FliH/SctL family protein from Clostridioides poses a mixed chemical problem at this site: a binder has to cover nonpolar side chains spread over helices and strands while accommodating the charged groups among them.

Target sequence: MKNQANLILLQANEKMTEYIKEKNKEIVRLAINMASSVLKKHFEDEESMSDLLKQIIQDYEGSSSFIVRCNSFYKDNIEKEFELFKEETSLKSSVFVIADDSIDKGNAIIQKENGRIIVGIDCAMEKLKEELLGE

The starting design was a 66-residue minibinder that met the target with two helices: SRRRRRRAIRRLLLEFLRTEAAMQALEEDGDDPDARELYRQLKPRAKALIPALVEVVRELAAGDAQ

Predicted complex (target, then binder):
Amino acid sequence: MKNQANLILLQANEKMTEYIKEKNKEIVRLAINMASSVLKKHFEDEESMSDLLKQIIQDYEGSSSFIVRCNSFYKDNIEKEFELFKEETSLKSSVFVIADDSIDKGNAIIQKENGRIIVGIDCAMEKLKEELLGE
Amino acid sequence: SRRRRRRAIRRLLLEFLRTEAAMQALEEDGDDPDARELYRQLKPRAKALIPALVEVVRELAAGDAQ
């Protein structure tokens, strides 16, 4: 009798623990989906990519030149804004843009002297997934 | 308001994108001690952004149930 009662309580506790874990995962998945939506909306603006790139280069500043691969939607704005940004901040870095329409809006690949940076919606959502779900 | 919460989420997400990209770049320069120090400074900020984003989204989901 005591062994059966203990087993039932253990099994009930395991079921409750699993239920709570699954509900937490559902909330995290919702958060990731909403985050993706918010970013997609933001990156519909032509200025969005150049604004992001300026901030990245200001935080890093370890290379003299960058080649940015991104959707053609952003190319003219990036070229214009970085010419102005370079003059205003005395930035010595050069930025070249290669249009690549196989890269979705909101994503970019930045090639620098010592490697490359993958940036944008898809990379960020994978990072959130790894941090919050362990996948 | 919903608009204010959306702008807060957007701001946190963009800071996350920016910080993760900067850390990627600094990892590529791992032999430079200045790069290592900046990485050490940025990593806690990047990690703190994730729970903050989840909390703001949870608040949005709760408000939308009204």

All structures and binding effects here were inferred by computation, not observed. Each candidate was made by mutating the parent, meaning the best binder up to that point.

With L38R in helix 2, the binder was predicted to outbind the parent. Leu38 had made no lasting contact, whereas arginine formed a salt bridge with the target's Glu61. A long cationic side chain probably suited this position because it could reach that carboxylate. The mutation was kept.

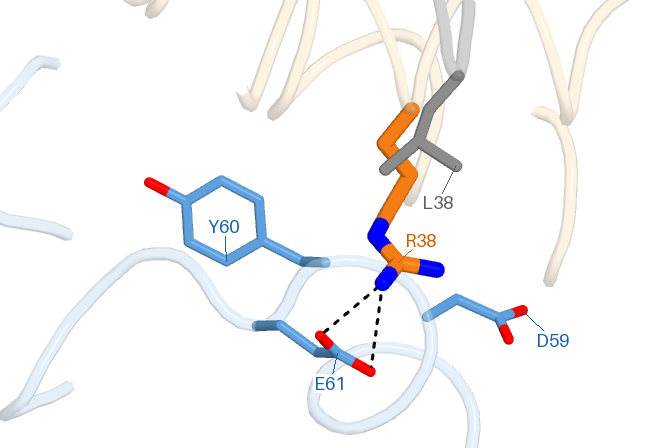
L38R near target Asp59, Tyr60 and Glu61, with the old side chain gray, the new one orange and target residues blue. These views use one predicted model apiece and draw its polar contacts as dashes; the description keeps to bonds found in a majority of the models.

Judged against that parent, the A25L candidate's modelled hold was firmer. In helix 1, Ala25 had rested against the target's Tyr60, Lys112 and Ile117. Leucine retained these and reached Phe66 too, plausibly filling spare hydrophobic space. It was carried forward, although binder Glu28 lost its salt bridge to target Lys112.

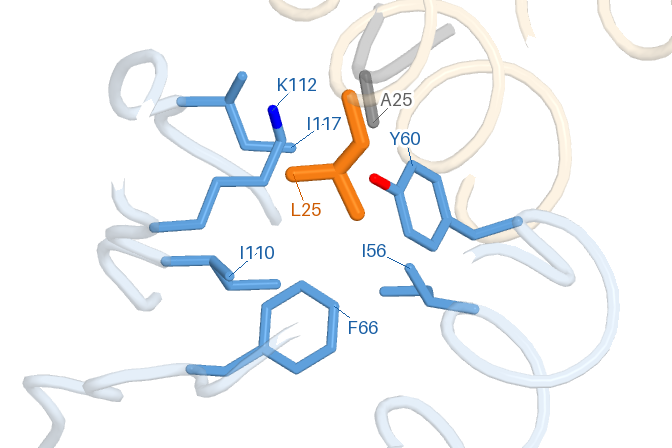
A25L among target Tyr60, Phe66, Lys112 and Ile117.

After R18V in helix 1, predicted affinity held. Valine gave up arginine's salt bridge to target Asp59 but lay against Gln55, Ile56 and Asp59, so nonpolar contact may have offset the lost charge pair. The parent was unchanged.

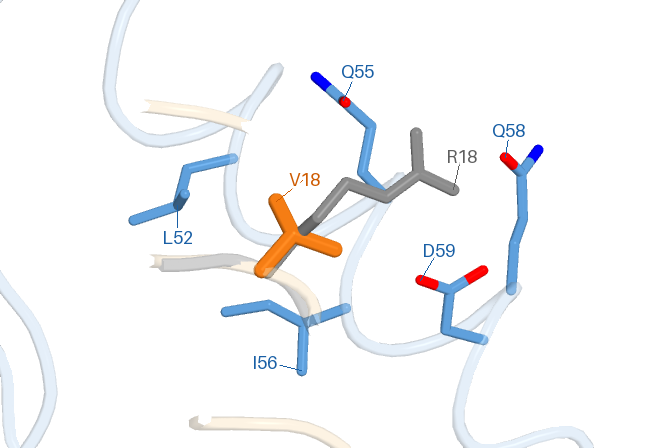
R18V beside target Gln55, Ile56 and Asp59.

With E28L in helix 1, the binder was expected to track the parent closely. Glutamate had touched target Gly115, while leucine spread across Lys112, Gly115, Arg116 and Ile117 and made a backbone hydrogen bond to Asn114. Binder Leu25 lost its backbone hydrogen bond to target Lys112, perhaps cancelling the benefit. This candidate was set aside.

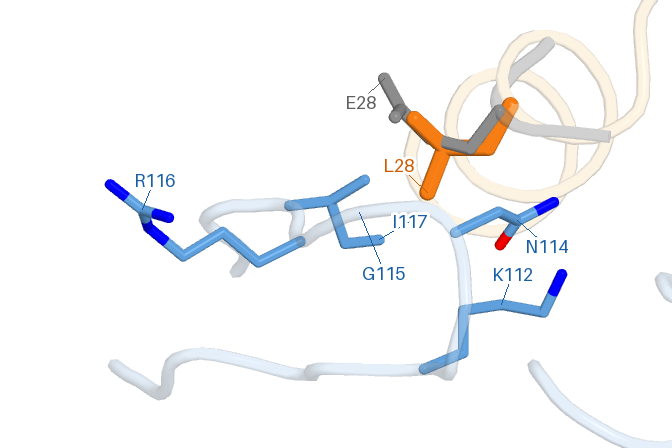
E28L beside target Lys112, Gly115, Arg116 and Ile117.

The R18L/L26Y/R45L candidate's computed hold was far looser than the parent's. The leucines, one on each helix, removed the arginines' salt bridges to target Asp59, and the binder shifted position. Binder Tyr26 stayed against target Tyr60, as leucine had. Since Arg18 had proved replaceable, losing Arg45 as well was a plausible cause, though tyrosine's bulk could not be excluded.

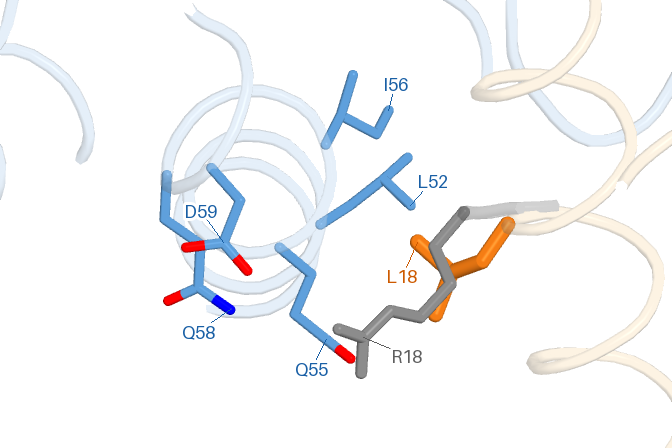
R18L near target Leu52, Gln55 and Asp59.

A21G in helix 1 left predicted affinity about the same. Alanine's methyl group had sat against target Ile56 and Val119, which glycine only grazed. Binder Gln24 regained a hydrogen bond to the backbone of target Ile118, possibly compensating. Alanine stayed.

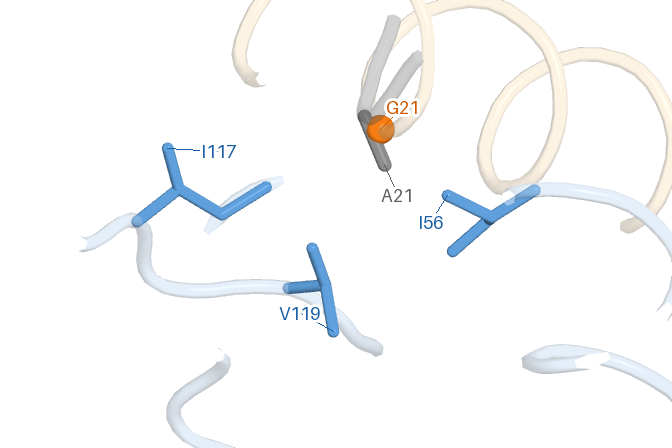
A21G facing target Ile56, Ile117 and Val119.

Carrying A22Q/E28L/P51Q, the binder was predicted to outperform the parent. Gln22 in helix 1 touched target Asp59, as alanine had, and Leu28 again covered the target's Lys112 and Gly115 through Ile117. Position 51 stayed off the interface, though removing proline may have steadied helix 2. E28L alone had been neutral, so the gain could not be assigned to it. All three entered the parent.

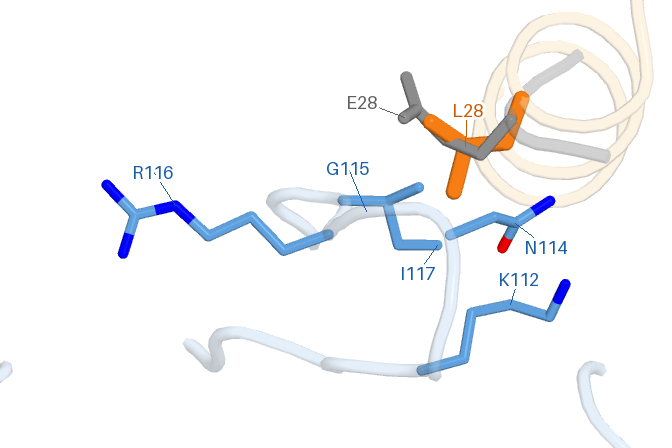
E28L with target Lys112, Asn114, Arg116 and Ile117.

Against this parent, the L17M candidate's modelled grip was neither firmer nor looser. Leu17 in helix 1 had nestled against target Phe43, Gly120 and Ala124. Flexible methionine also reached Leu39 and Leu52, apparently fitting without any net advantage, and was not adopted.

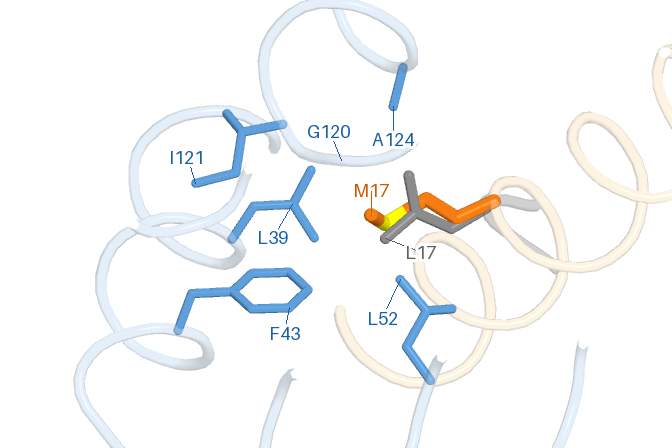
L17M among target Leu39, Phe43, Leu52 and Ala124.

As a result of R10E/L60V/D64L, predicted affinity decreased. In helix 1, Glu10 kept arginine's contact with target Val38 and hydrogen-bonded to His42. In helix 2, the shorter Val60 scarcely reached target Met34, and position 64 remained unengaged. Binder Ile9 also left Met34, so uncovering that methionine may have contributed.

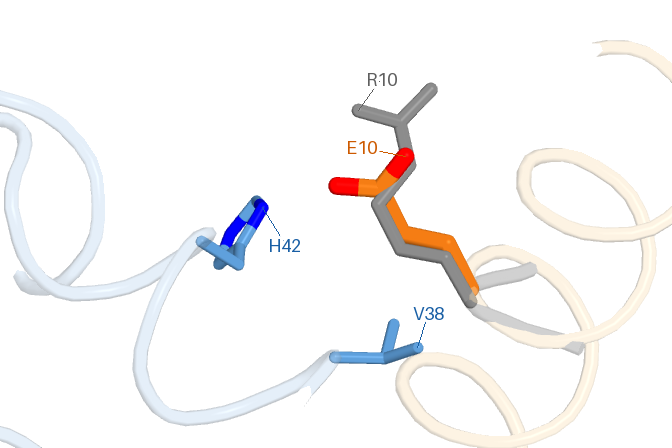
R10E beside target Val38 and His42.

With L17Y, the binder was expected to fall far short of the parent. Tyrosine hydrogen-bonded to the backbone of target Gly106 but lost contact with Ala124, while binder Arg18 lost its salt bridge. A large ring with a polar tip probably fitted this mostly nonpolar pocket poorly.

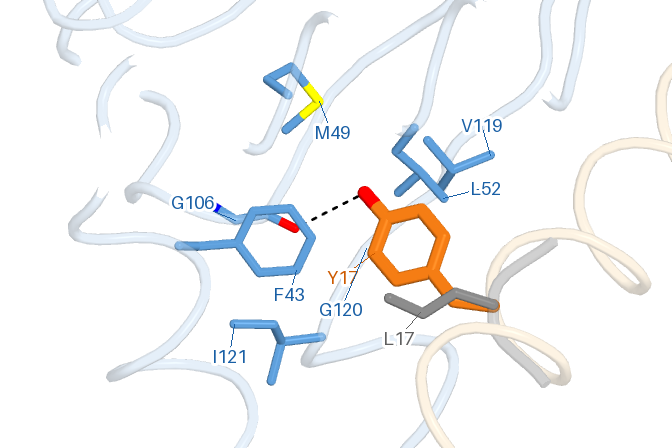
L17Y among target Phe43, Leu52, Gly106 and Val119.

The L14M/Q22M/R58K candidate's computed hold roughly matched the parent's. In helix 1, Met14 added contact with target Phe43, and Met22 with target Ile56 and Tyr60. In helix 2, Lys58 stayed against target Ile27 but lacked arginine's hydrogen bond to Asn24. Nonpolar gains may have balanced polar losses, and the parent stood.

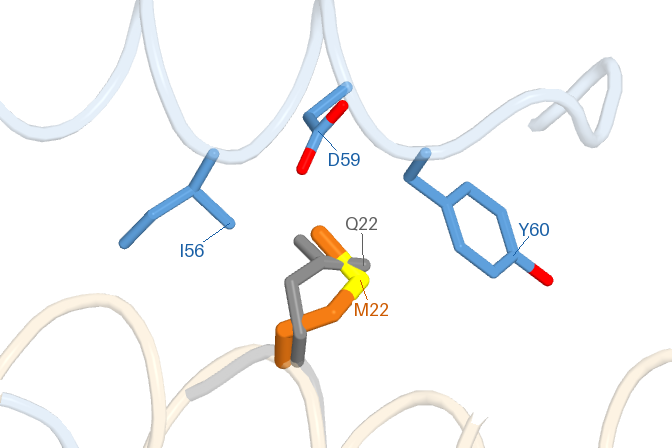
Q22M beside target Ile56, Asp59 and Tyr60.

Following I9V/D29Q/I50R, predicted affinity dropped sharply. In helix 1, Val9 lost isoleucine's contacts with target Met34 and Val38, and Gln29 lost aspartate's salt bridge to target Lys112 and hydrogen bonds to Tyr60 and Asn114. In helix 2, Arg50 paired with target Glu131 but abandoned Leu128 and Leu132. Any of these losses could have outweighed the new salt bridge.

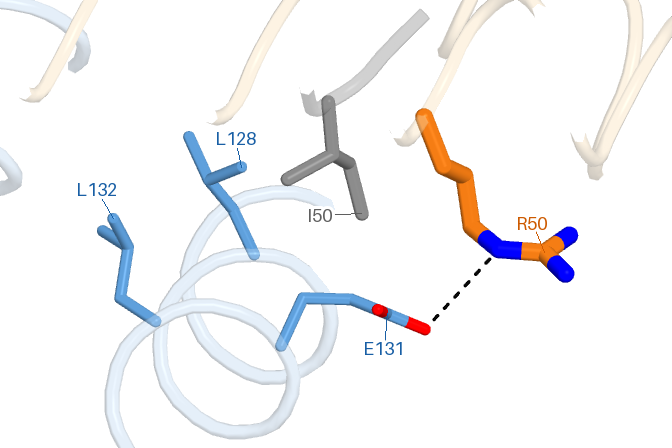
I50R facing target Leu128, Glu131 and Leu132.

With I9P/R18Q/V57K included, the binder was predicted to underperform the parent badly. Pro9 lost touch with the target and may have distorted helix 1, while Gln18 could not form the salt bridge to target Asp59. In helix 2, Lys57 put a charge where valine had met the target's nonpolar Leu30, Ala31 and Met34. Their separate costs were unresolved.

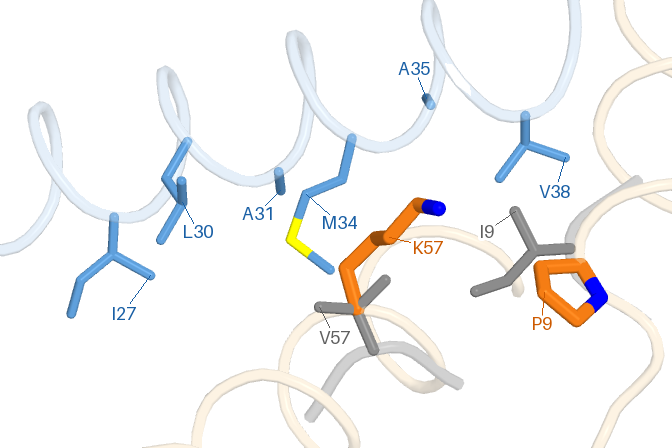
V57K and I9P near target Leu30, Ala31, Met34 and Val38.

Judged against the parent, the L17F candidate's modelled hold was much looser. Phenylalanine touched the same target residues as the tolerated methionine, so contacts alone did not explain it. Together with tyrosine, it suggested that the pocket resisted rigid aromatic rings, with or without a hydroxyl.

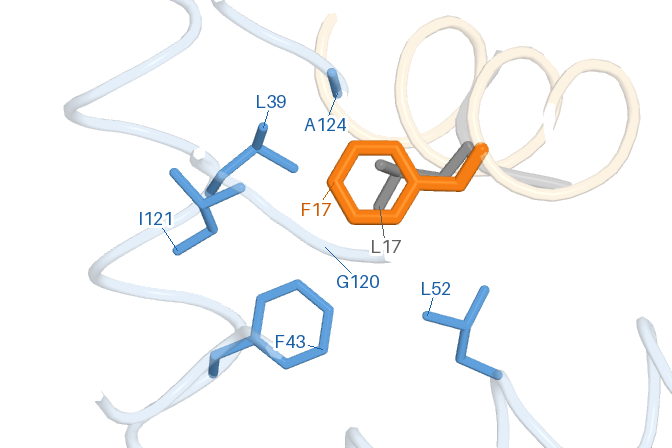
L17F among target Leu39, Phe43, Leu52 and Ala124.

Q22F/I50V/A61I lowered predicted affinity. Binder Phe22 added contact with target Tyr60, Val50 kept isoleucine's partners, and Ile61 in helix 2 settled against target Ile27 and Leu30, which alanine had only brushed. Binder Arg18 lost its salt bridge, but that had been tolerated before, so the contacts offered no clear cause.

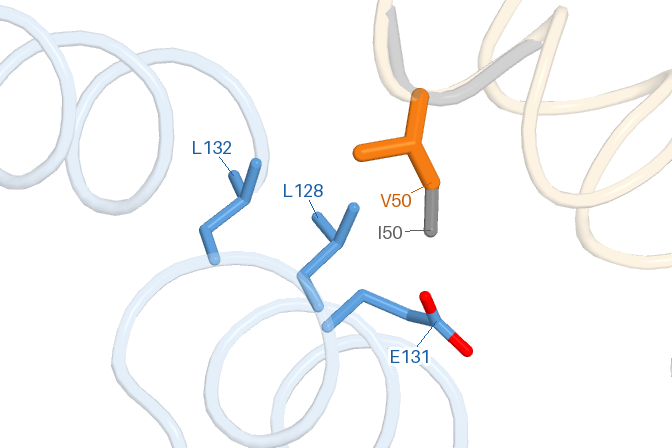
I50V facing target Leu128, Glu131 and Leu132.

With R18V tried on the current parent, the binder was expected to keep pace with it. Valine again traded the salt bridge to target Asp59 for contact with Ile56, and binder Gln22 gained a hydrogen bond to the backbone of target Gln55. The exchange seemed even, and arginine remained.

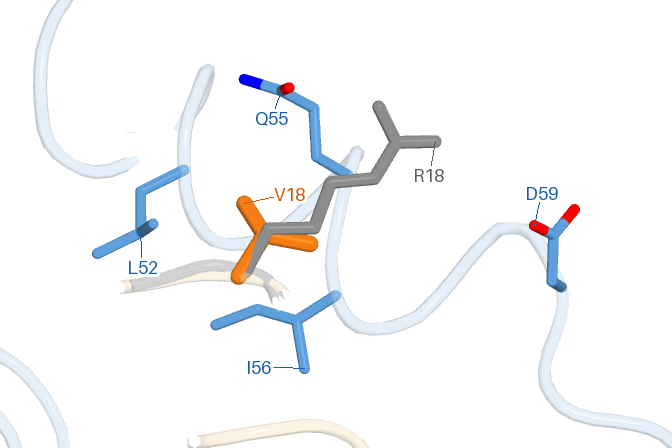
R18V near target Gln55, Ile56 and Asp59.

The L14I candidate's computed hold was no firmer or looser than the parent's. Both isomers leaned from helix 1 onto target His42, suggesting that branching mattered little here. The mutation was not kept.

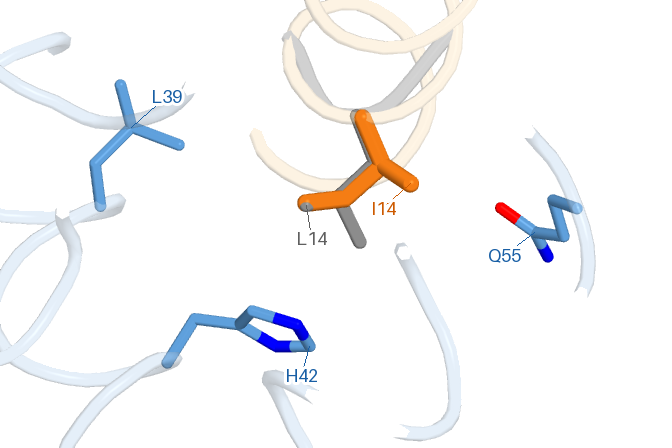
L14I beside target Leu39, His42 and Gln55.

The best design carried A22Q/A25L/E28L/L38R/P51Q and was predicted to bind far better than the start, with a confidently modelled interface: SRRRRRRAIRRLLLEFLRTEAQMQLLELDGDDPDARERYRQLKPRAKALIQALVEVVRELAAGDAQ

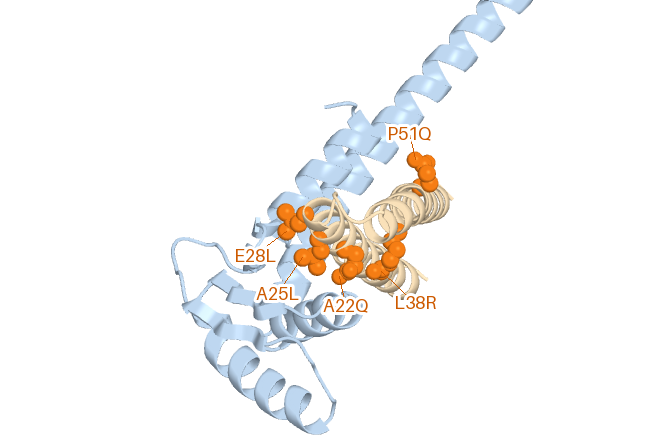
The final complex, with the target pale blue, the binder pale orange and side chains changed from the start as orange spheres.

The predictions favored aliphatic side chains at the heart of the interface: leucine or methionine at binder position 17 against target Phe43 and Ala124, and leucine at 25 against target Tyr60 and Ile117. Binder Ile9, Leu13, Val57 and Leu60 covered the target helix bearing Met34, while Ile50, Leu53 and Val54 covered the one bearing Leu128, though none was tested alone.

Around that core, they favored complementary charge, most clearly binder Arg38 for target Glu61, and more tentatively binder Asp29 and Arg45 for target Lys112 and Asp59, respectively. Binder positions 14, 18 and 21 tolerated some change. The predictions argued strongly against aromatic rings at 17 and, from combined mutations only, against charges at 50 or 57, proline at 9, and shorter side chains facing target Met34.